The target is Universal stress protein.

Target sequence: MYQKIFVAIDDSPTSQKALDEAIQLAKTSNAALCIAHAADESLLAQHGMGLGSYIDVDRTKQAIRDSSQALLDNAGKLAAAAGVNTETRLLEATDLRVAEQIAHGAEAFGADLIIVGTHGRRGFARLLVGSVAENLVRIAHTSLLMVRL

Starting binder sequence: ELLRIMEEIARSGRPAMLSFDRRTGRYRVRELPSDSEEDRRRGLEIFKRYLEEHPEAPLIVEIRPRRRR

The two are predicted to dock like this:
């Protein structure tokens, strides 16, 4: 049924579960998988006003980009080892919010299913569903699978 | 299994939300009145309350109608 699956990941345990689920579904459906990551500079700005008073913003941005590429590379290896037709995509921070970047990337890929974790890297434990996932419920035009721990 | 349930709901042509527990195979489906932003938002809030009561339900799926256009 599903032919093109788009999974958005970050460096979180919930995201690992989402990736595992995406790989399993793509394998079962013989679907193409796109693994994407949006570097969330709003996370740095929101929490980083406390961090930003003693860290270099430019160096932090470079570190985010480097870790984002490593995350995608590792995820791509896992999917390839499972025999899934896979590509990776780094969604650059732009004038779009993270959820909008994910929705746009999924549409550009032609996805018929989007998979995300319920929480991102920040893990606001008092929330049942993180803001990125909540926004995707509102704005995405394709089916959405939200994976929690 | 999850993929089969998702395909059945998608085939119905109605938007829905599904909670699925992979360990037990238990699931809960709620059809949405429409595919509008407001109905999707309300559906999510209802499922959030359900998840609070059932922390063992690890997946939430929002299923859109099959494309016909």
């Amino acid at each position: 049924m599903y032919q093109k699956i788009f999974v958005a990941i970050d460096d979180s345990p919930t995201s690992q579960k989402a990736l595992d689920e995406a790989i399993q579904l793509a394998k079962t459906s013989n679907a193409a998988l796109c693994i994407a990551h949006a570097a969330d500079e709003s996370l740095l700005a929101q929490h980083g006003m406390g961090l930003g008073s003693y860290i270099d913003v430019d160096r932090t941005k470079q570190a985010i980009r480097d870790s984002s590429q490593a995350l995608l590379d590792n995820a791509g290896k896992l999917a390839a080892a499972a025999g899934v037709n896979t590509e990776t995509r780094l969604l650059e921070a732009t004038d779009l919010r993270v959820a909008e970047q994910i929705a746009h990337g999924a549409e550009a890929f032609g996805a018929d299913l989007i998979i995300v974790g319920t929480h991102g890297r920040r893990g606001f434990a008092r929330l049942l569903v993180g803001s990125v996932a909540e926004n995707l419920v509102r704005i995405a035009h394709t089916s959405l699978l939200m994976v929690r721990l | 299994e999850l993929l089969r349930i998702m395909e059945e709901i998608a085939r119905s042509g109605r938007p829905a939300m599904l909670s699925f527990d992979r360990r037990t195979g238990r699931y809960r489906v709620r059809e949405l009145p429409s595919d509008s932003e407001e109905d999707r938002r309300r559906g999510l809030e209802i499922f959030k309350r359900y998840l609070e009561e059932h922390p063992e339900a690890p997946l939430i799926v929002e299923i859109r109608p099959r494309r016909r256009r």

Every structure and every effect on binding described here is a computer prediction, not a laboratory measurement.

Q: Would making the swaps L44→K/V61→F in the starting design give me a better predicted binder?

A: No, a far worse one, so the starting design remains the template that candidates are built on. Binder L44, in helix 2, rests against target E134 and V137, while binder V61, in strand 3, grazes target L144 and L145. The candidate cannot be placed reliably on the target. A charge beside a greasy patch or an oversized ring could be responsible.

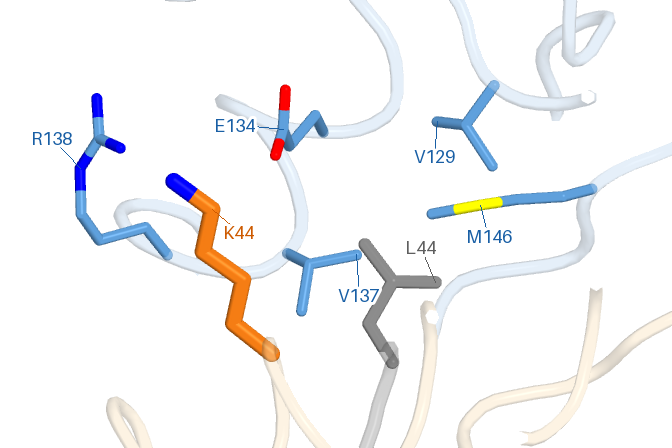
L44→K beside target V129, E134, V137, R138 and M146, with the old side chain gray, the new one orange and target residues blue. In every panel, a dashed line is a polar contact in that particular model; the discussion ignores those that don't recur across predictions.

Q: Which way does predicted affinity move with M6→L/R40→V/K48→R?

A: Sharply downward. The template's M6, in helix 1, lies against target Y2 and L113. In helix 2, its R40 hydrogen-bonds to the backbone of target V137 and R138, and its K48 covers target L128 and V129 while pairing with E134. Valine's side chain cannot make those hydrogen bonds, but no dependable complex emerges to show which swap hurts.

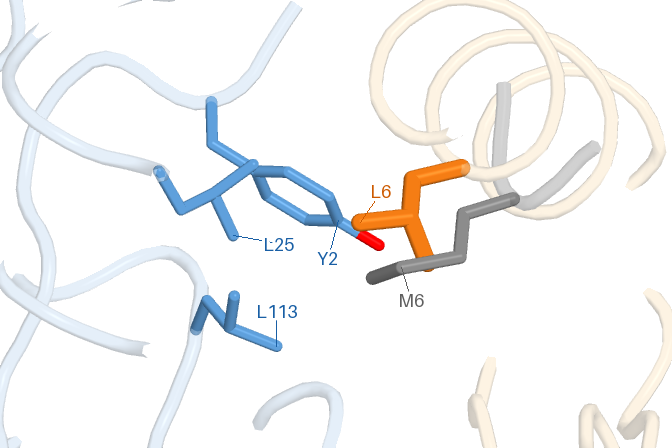
M6→L with target Y2, L25 and L113.

Q: Is L44→I/P58→A predicted to be better than the template, worse, or the same?

A: Far worse. Isoleucine keeps the binder hydrophobic opposite target V137, but branches closer to the backbone. Binder P58, in the loop before strand 3, shares a backbone hydrogen bond with target R148 that alanine could in principle keep. The new arrangement is uncertain, so altered shape and a looser loop are only possibilities.

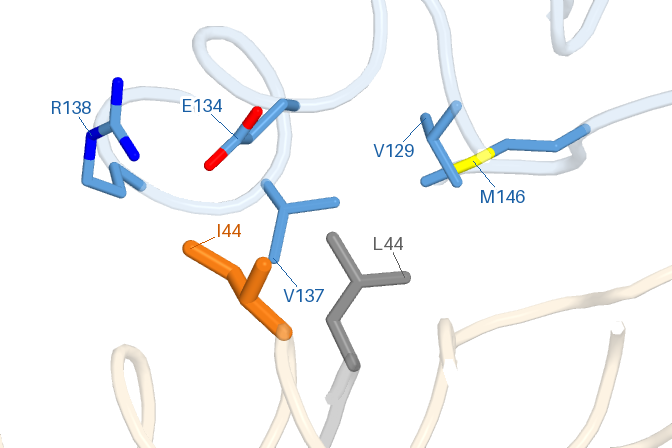
L44→I among target V129, E134, V137, R138 and M146.

Q: Is the I63→N candidate expected to bind less well than the template?

A: Yes, much less well. Binder I63, in strand 3, only brushes target S143, yet with asparagine there the model finds no convincing fit. That light contact does not explain the drop. Perhaps a branched, hydrophobic side chain helps the strand hold its shape.

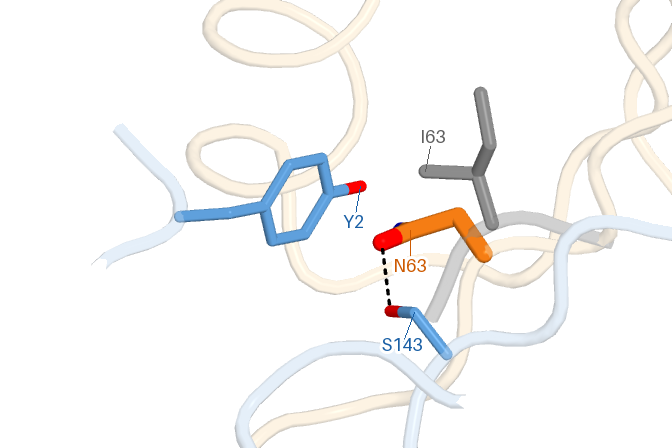
I63→N near target Y2 and S143.

Q: Would ordering L3→N/M6→I/L44→V get me a stronger predicted binder?

A: No, a far weaker one. The template's L3 and M6 gather around target Y2, with L3 also reaching target T28 and M6 target L113. The swaps make this helix 1 patch more polar and shorten the helix 2 side chain facing target V137. Poorer packing is plausible, though the modelled complex is too uncertain to confirm it.

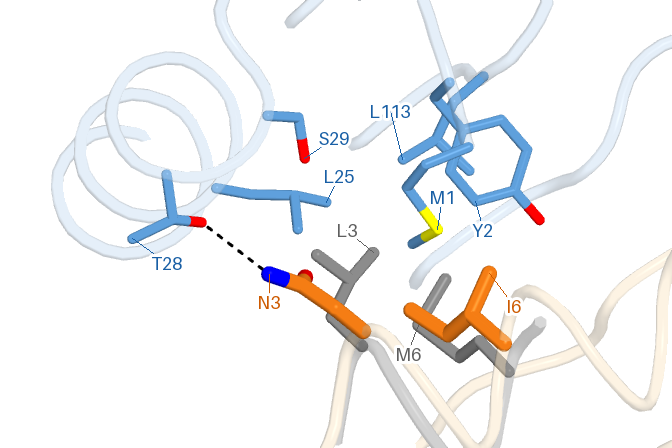
L3→N/M6→I with target M1, Y2, L25, T28 and L113.

Q: Where does computed affinity go with L44→G alone?

A: Downward. Glycine removes the side chain that lies against target E134 and V137, and the binder no longer settles into a clear position. This isolates L44 as useful, probably for its packing, its support of the helix, or both.

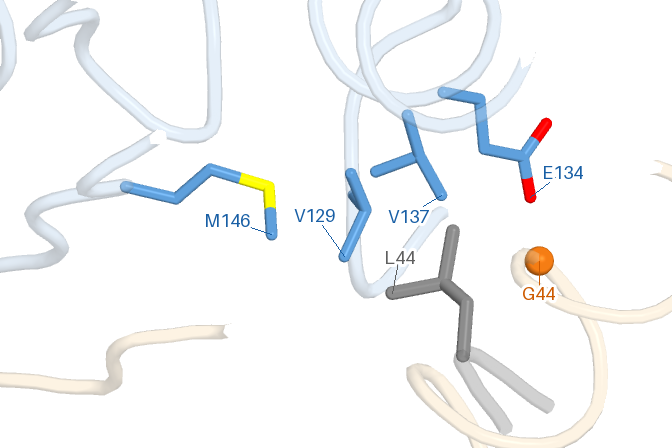
L44→G overlaid on the earlier design's pose, with target V129, E134, V137 and M146.

Q: Does the model rate E45→A/A57→L/R64→E better, worse, or the same?

A: Far worse. Binder E45, in helix 2, sits near the like charge of target E134, and the loop residue A57 skims target R148. Binder R64, just past strand 3, lies on target T142 and hydrogen-bonds to the backbone of A140. Glutamate's side chain cannot donate that bond, which may outweigh any relief from repulsion, but there is no trustworthy complex to check.

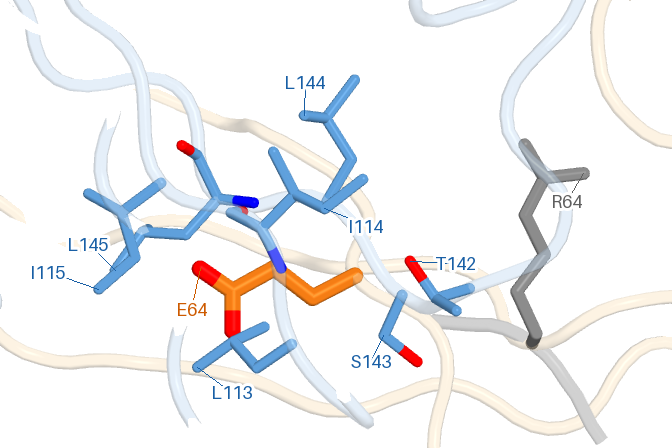
R64→E overlaid on the earlier design's pose, with target L113, T142, S143, L144 and L145.

Q: Is L44→H/P58→S/L59→F predicted to bind less well than the template?

A: Yes, less well. Besides changing L44 and P58 again, this candidate puts a ring at binder L59, which leans on target V147 from strand 3. Its contacts cannot be read with confidence. Losing L44 may be enough to explain the result, which leaves the other swaps unjudged.

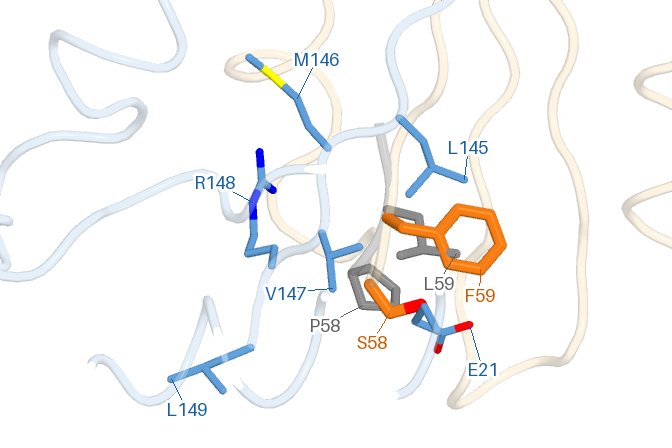
P58→S/L59→F with target E21 and the stretch from L145 to L149.

Q: Would E37→H/P58→E give me a better predicted binder than I have now?

A: Yes, a better one, and it becomes the template. Binder E58 keeps the backbone bond to target R148 and adds a salt bridge with target K17, which proline cannot offer. In helix 2, H37 gives up the salt bridge to target R138. Elsewhere, binder F47 settles onto target V129, V137 and M146, R40 loses its hydrogen bonds, and E45 no longer crowds target E134. The new charge pair is a plausible source of the gain, though neither swap is tested alone.

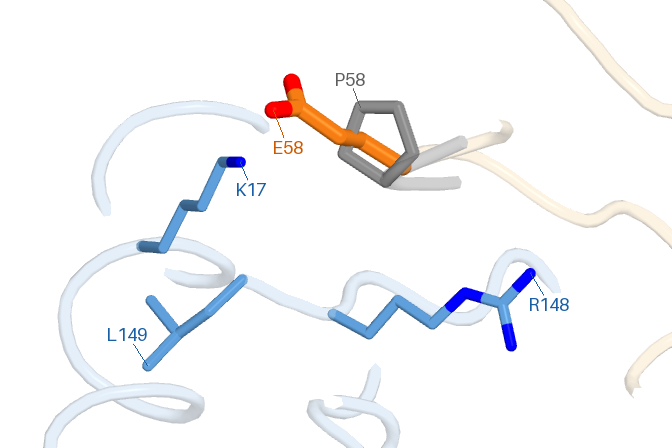
P58→E with target K17, R148 and L149.

Q: In which direction does E58→A/I63→V take the modelled affinity?

A: Steeply downward. Alanine cannot pair with target K17, and valine trims the strand 3 side chain that lightly touches target Y2 and S143. The candidate's placement is unreliable, and either the lost charge or the lost bulk could matter.

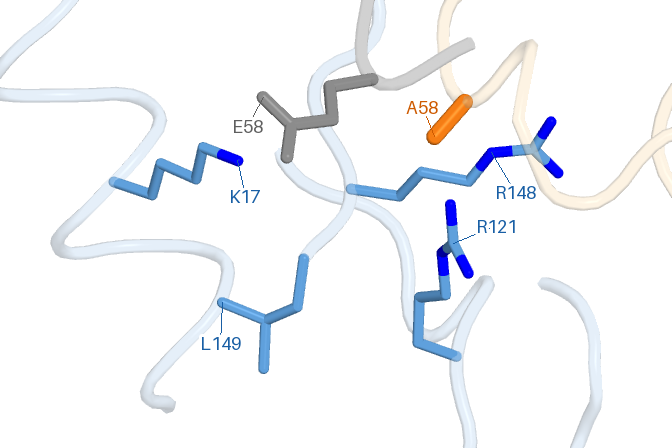
E58→A overlaid on the earlier design's pose, with target K17, R121, R148 and L149.

Q: Is predicted binding better, worse, or the same with R22→K/R64→N?

A: Worse. In its loop, binder K22 preserves the salt bridge with target E21. The template's R64 reaches the backbone of target V137 and A140 and lies across T142 and S143. The shorter N64 keeps its own backbone bond to S143 and finds the backbone of target H141, but loses that packing. Reduced reach at 64 looks the likelier cause.

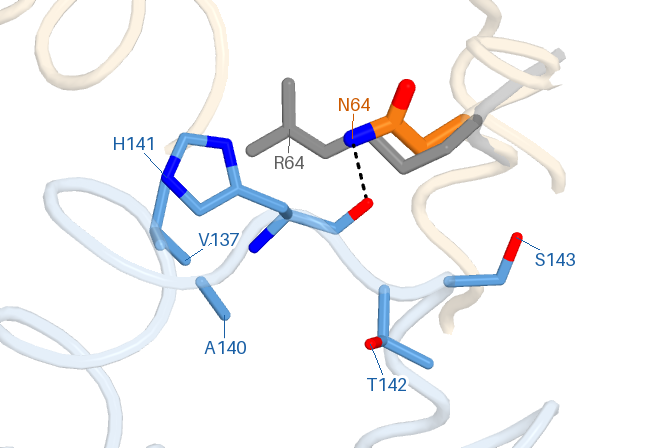
R64→N with target V137, A140, H141, T142 and S143.

Q: Does the E62→W candidate bind less well in the prediction?

A: No, it binds better in the model, and the swap joins the template. Binder position 62, in strand 3, keeps its backbone pairing with target L144, and the new ring rests against target V137. Binder R40 also regains a hydrogen bond to the backbone of target R138. An uncharged aromatic probably suits this hydrophobic surface better than glutamate does.

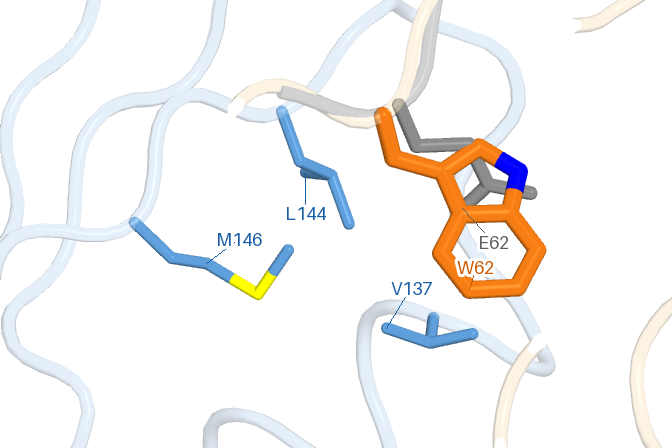
E62→W with target V137, L144 and M146.

Q: Would ordering E56→N give me a better predicted binder?

A: No, a worse one. This binder loop position makes only glancing contact with target R148 before and after, so the contacts offer no explanation. A longer-range attraction between glutamate and that arginine is one possibility.

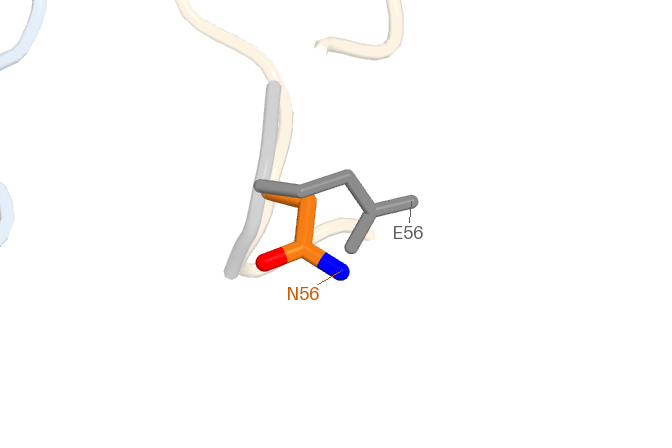
E56→N, with no target residue near enough to be drawn.

Q: Which way does computed affinity move with H37→E/A57→E/W62→Y?

A: Upward, and all three swaps pass into the template. Binder E37 restores the salt bridge with target R138, against which binder R41 now also rests. E57 keeps alanine's backbone bond to target R148 while placing a negative charge nearby. Y62 retains the pairing with target L144 but loses tryptophan's contact with V137, a target residue that binder R40 now leans on. Better charge matching may explain the gain, even with binder E45 back near target E134, but the swaps cannot be credited separately.

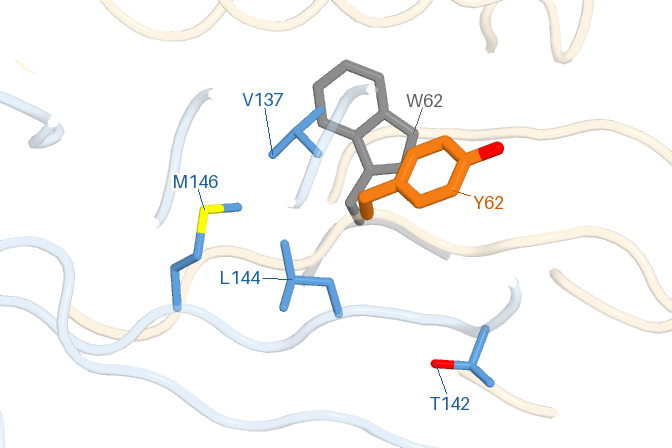
W62→Y with target V137, T142, L144 and M146.

Q: Is R64→E on its own predicted to be better, worse, or the same?

A: Far worse. The template's R64 hydrogen-bonds to the backbone of target H141 and lies against H141 and T142. E64 still touches T142 and keeps its backbone bond to target S143, but loses both contacts with H141. This target loop probably needs a long hydrogen-bond donor, and its backbone oxygens make poor partners for a negative charge.

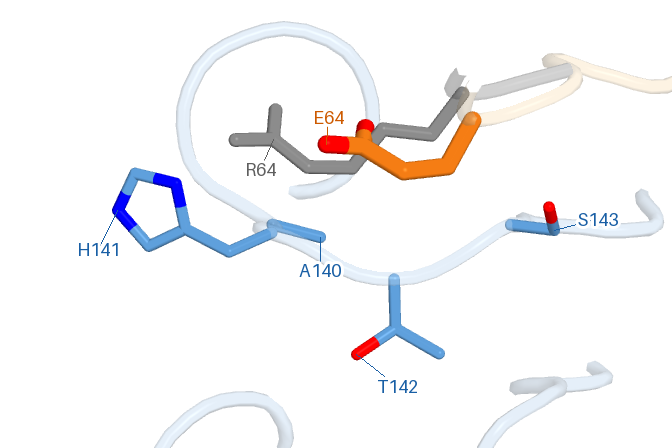
R64→E with target A140, H141, T142 and S143.

Q: Is R40→W/K48→V/I60→T expected to bind less well than the template?

A: Yes, far less well. Binder W40 still covers target V137 and R138, but loses arginine's hydrogen bonds to the backbone of those residues and A140. V48 keeps contact with target L128 and V129. In strand 3, T60 gives up isoleucine's packing against target M146 and R148, and its backbone bond moves from M146 to R148. Binder E37 also loses its salt bridge. Missing hydrogen bonds and a disturbed strand pairing could both contribute.

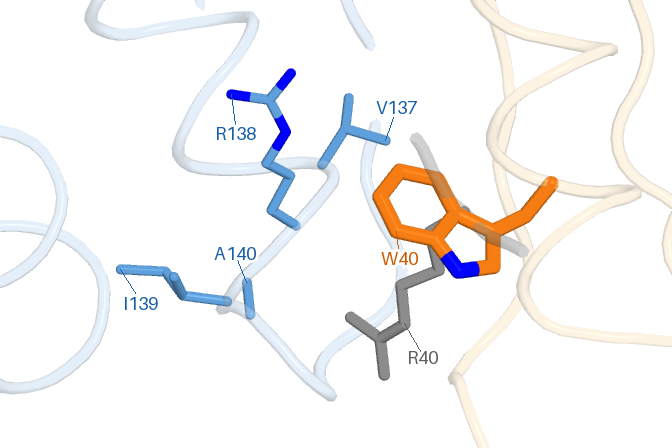
R40→W with target V137, R138, I139 and A140.

Q: Would P55→D/I63→S leave me with a stronger predicted binder?

A: No, a far weaker one. Binder P55, in the loop, scarcely meets target R148, whereas D55 bonds to it through its backbone. However, binder E57 loses its own bond to R148, and E58 its salt bridge with target K17. S63 brushes target S143 much as isoleucine does. The cause may be a rearranged loop or, as suspected with I63→N, a less stable strand.

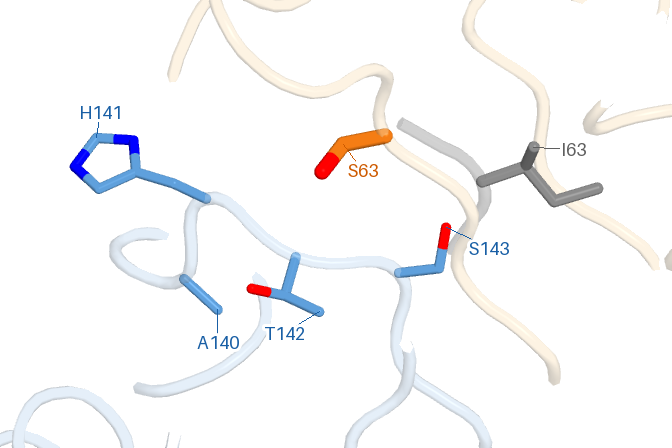
I63→S with target A140, H141, T142 and S143.

The best design overall is the template produced by H37→E/A57→E/W62→Y. Because position 37 returns to glutamate, it differs from the start only by A57→E/P58→E/E62→Y. It is predicted to bind far better than the starting design, and its interface is modelled with confidence.

Final binder sequence: ELLRIMEEIARSGRPAMLSFDRRTGRYRVRELPSDSEEDRRRGLEIFKRYLEEHPEEELIVYIRPRRRR

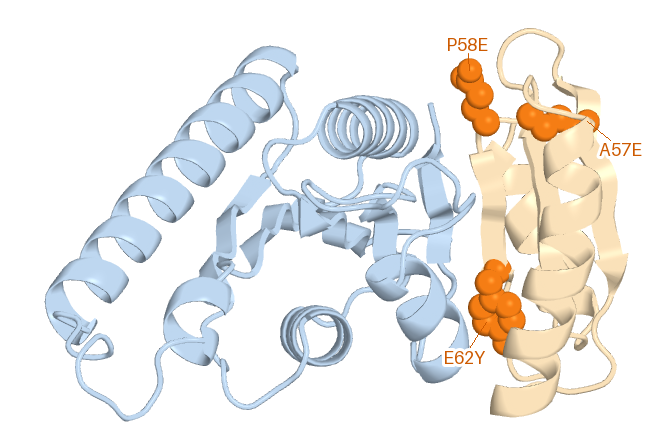
The whole final complex, with the target pale blue, the binder pale orange and the side chains that differ from the start as orange spheres.

The predictions favor a binder that pairs backbone to backbone with the target strand from L144 to R148, here through binder positions 58, 60 and 62. Hydrophobic L59, I60 and V61 pack along that strand, and position 62 appears to prefer an aromatic ring to glutamate. The binder's helices add more greasy contact, with L3 and M6 around target Y2, L44 on target V137, and the long chain of K48 over target L128 and V129.

Around this core, the favored design sets binder E58 opposite target K17, E37 opposite target R138 and R22 opposite target E21, and keeps acidic residues at 56 and 57 near target R148. Arginines at binder 40 and 64 donate hydrogen bonds to the target's backbone, with the clearest evidence for R64.

The swaps to avoid, judged singly, are glycine at 44, asparagine at 56 or 63, and glutamate at 64. Every candidate that replaces L44 or I63 is predicted to bind less well, so both are worth keeping, even though I63 has little contact with the target.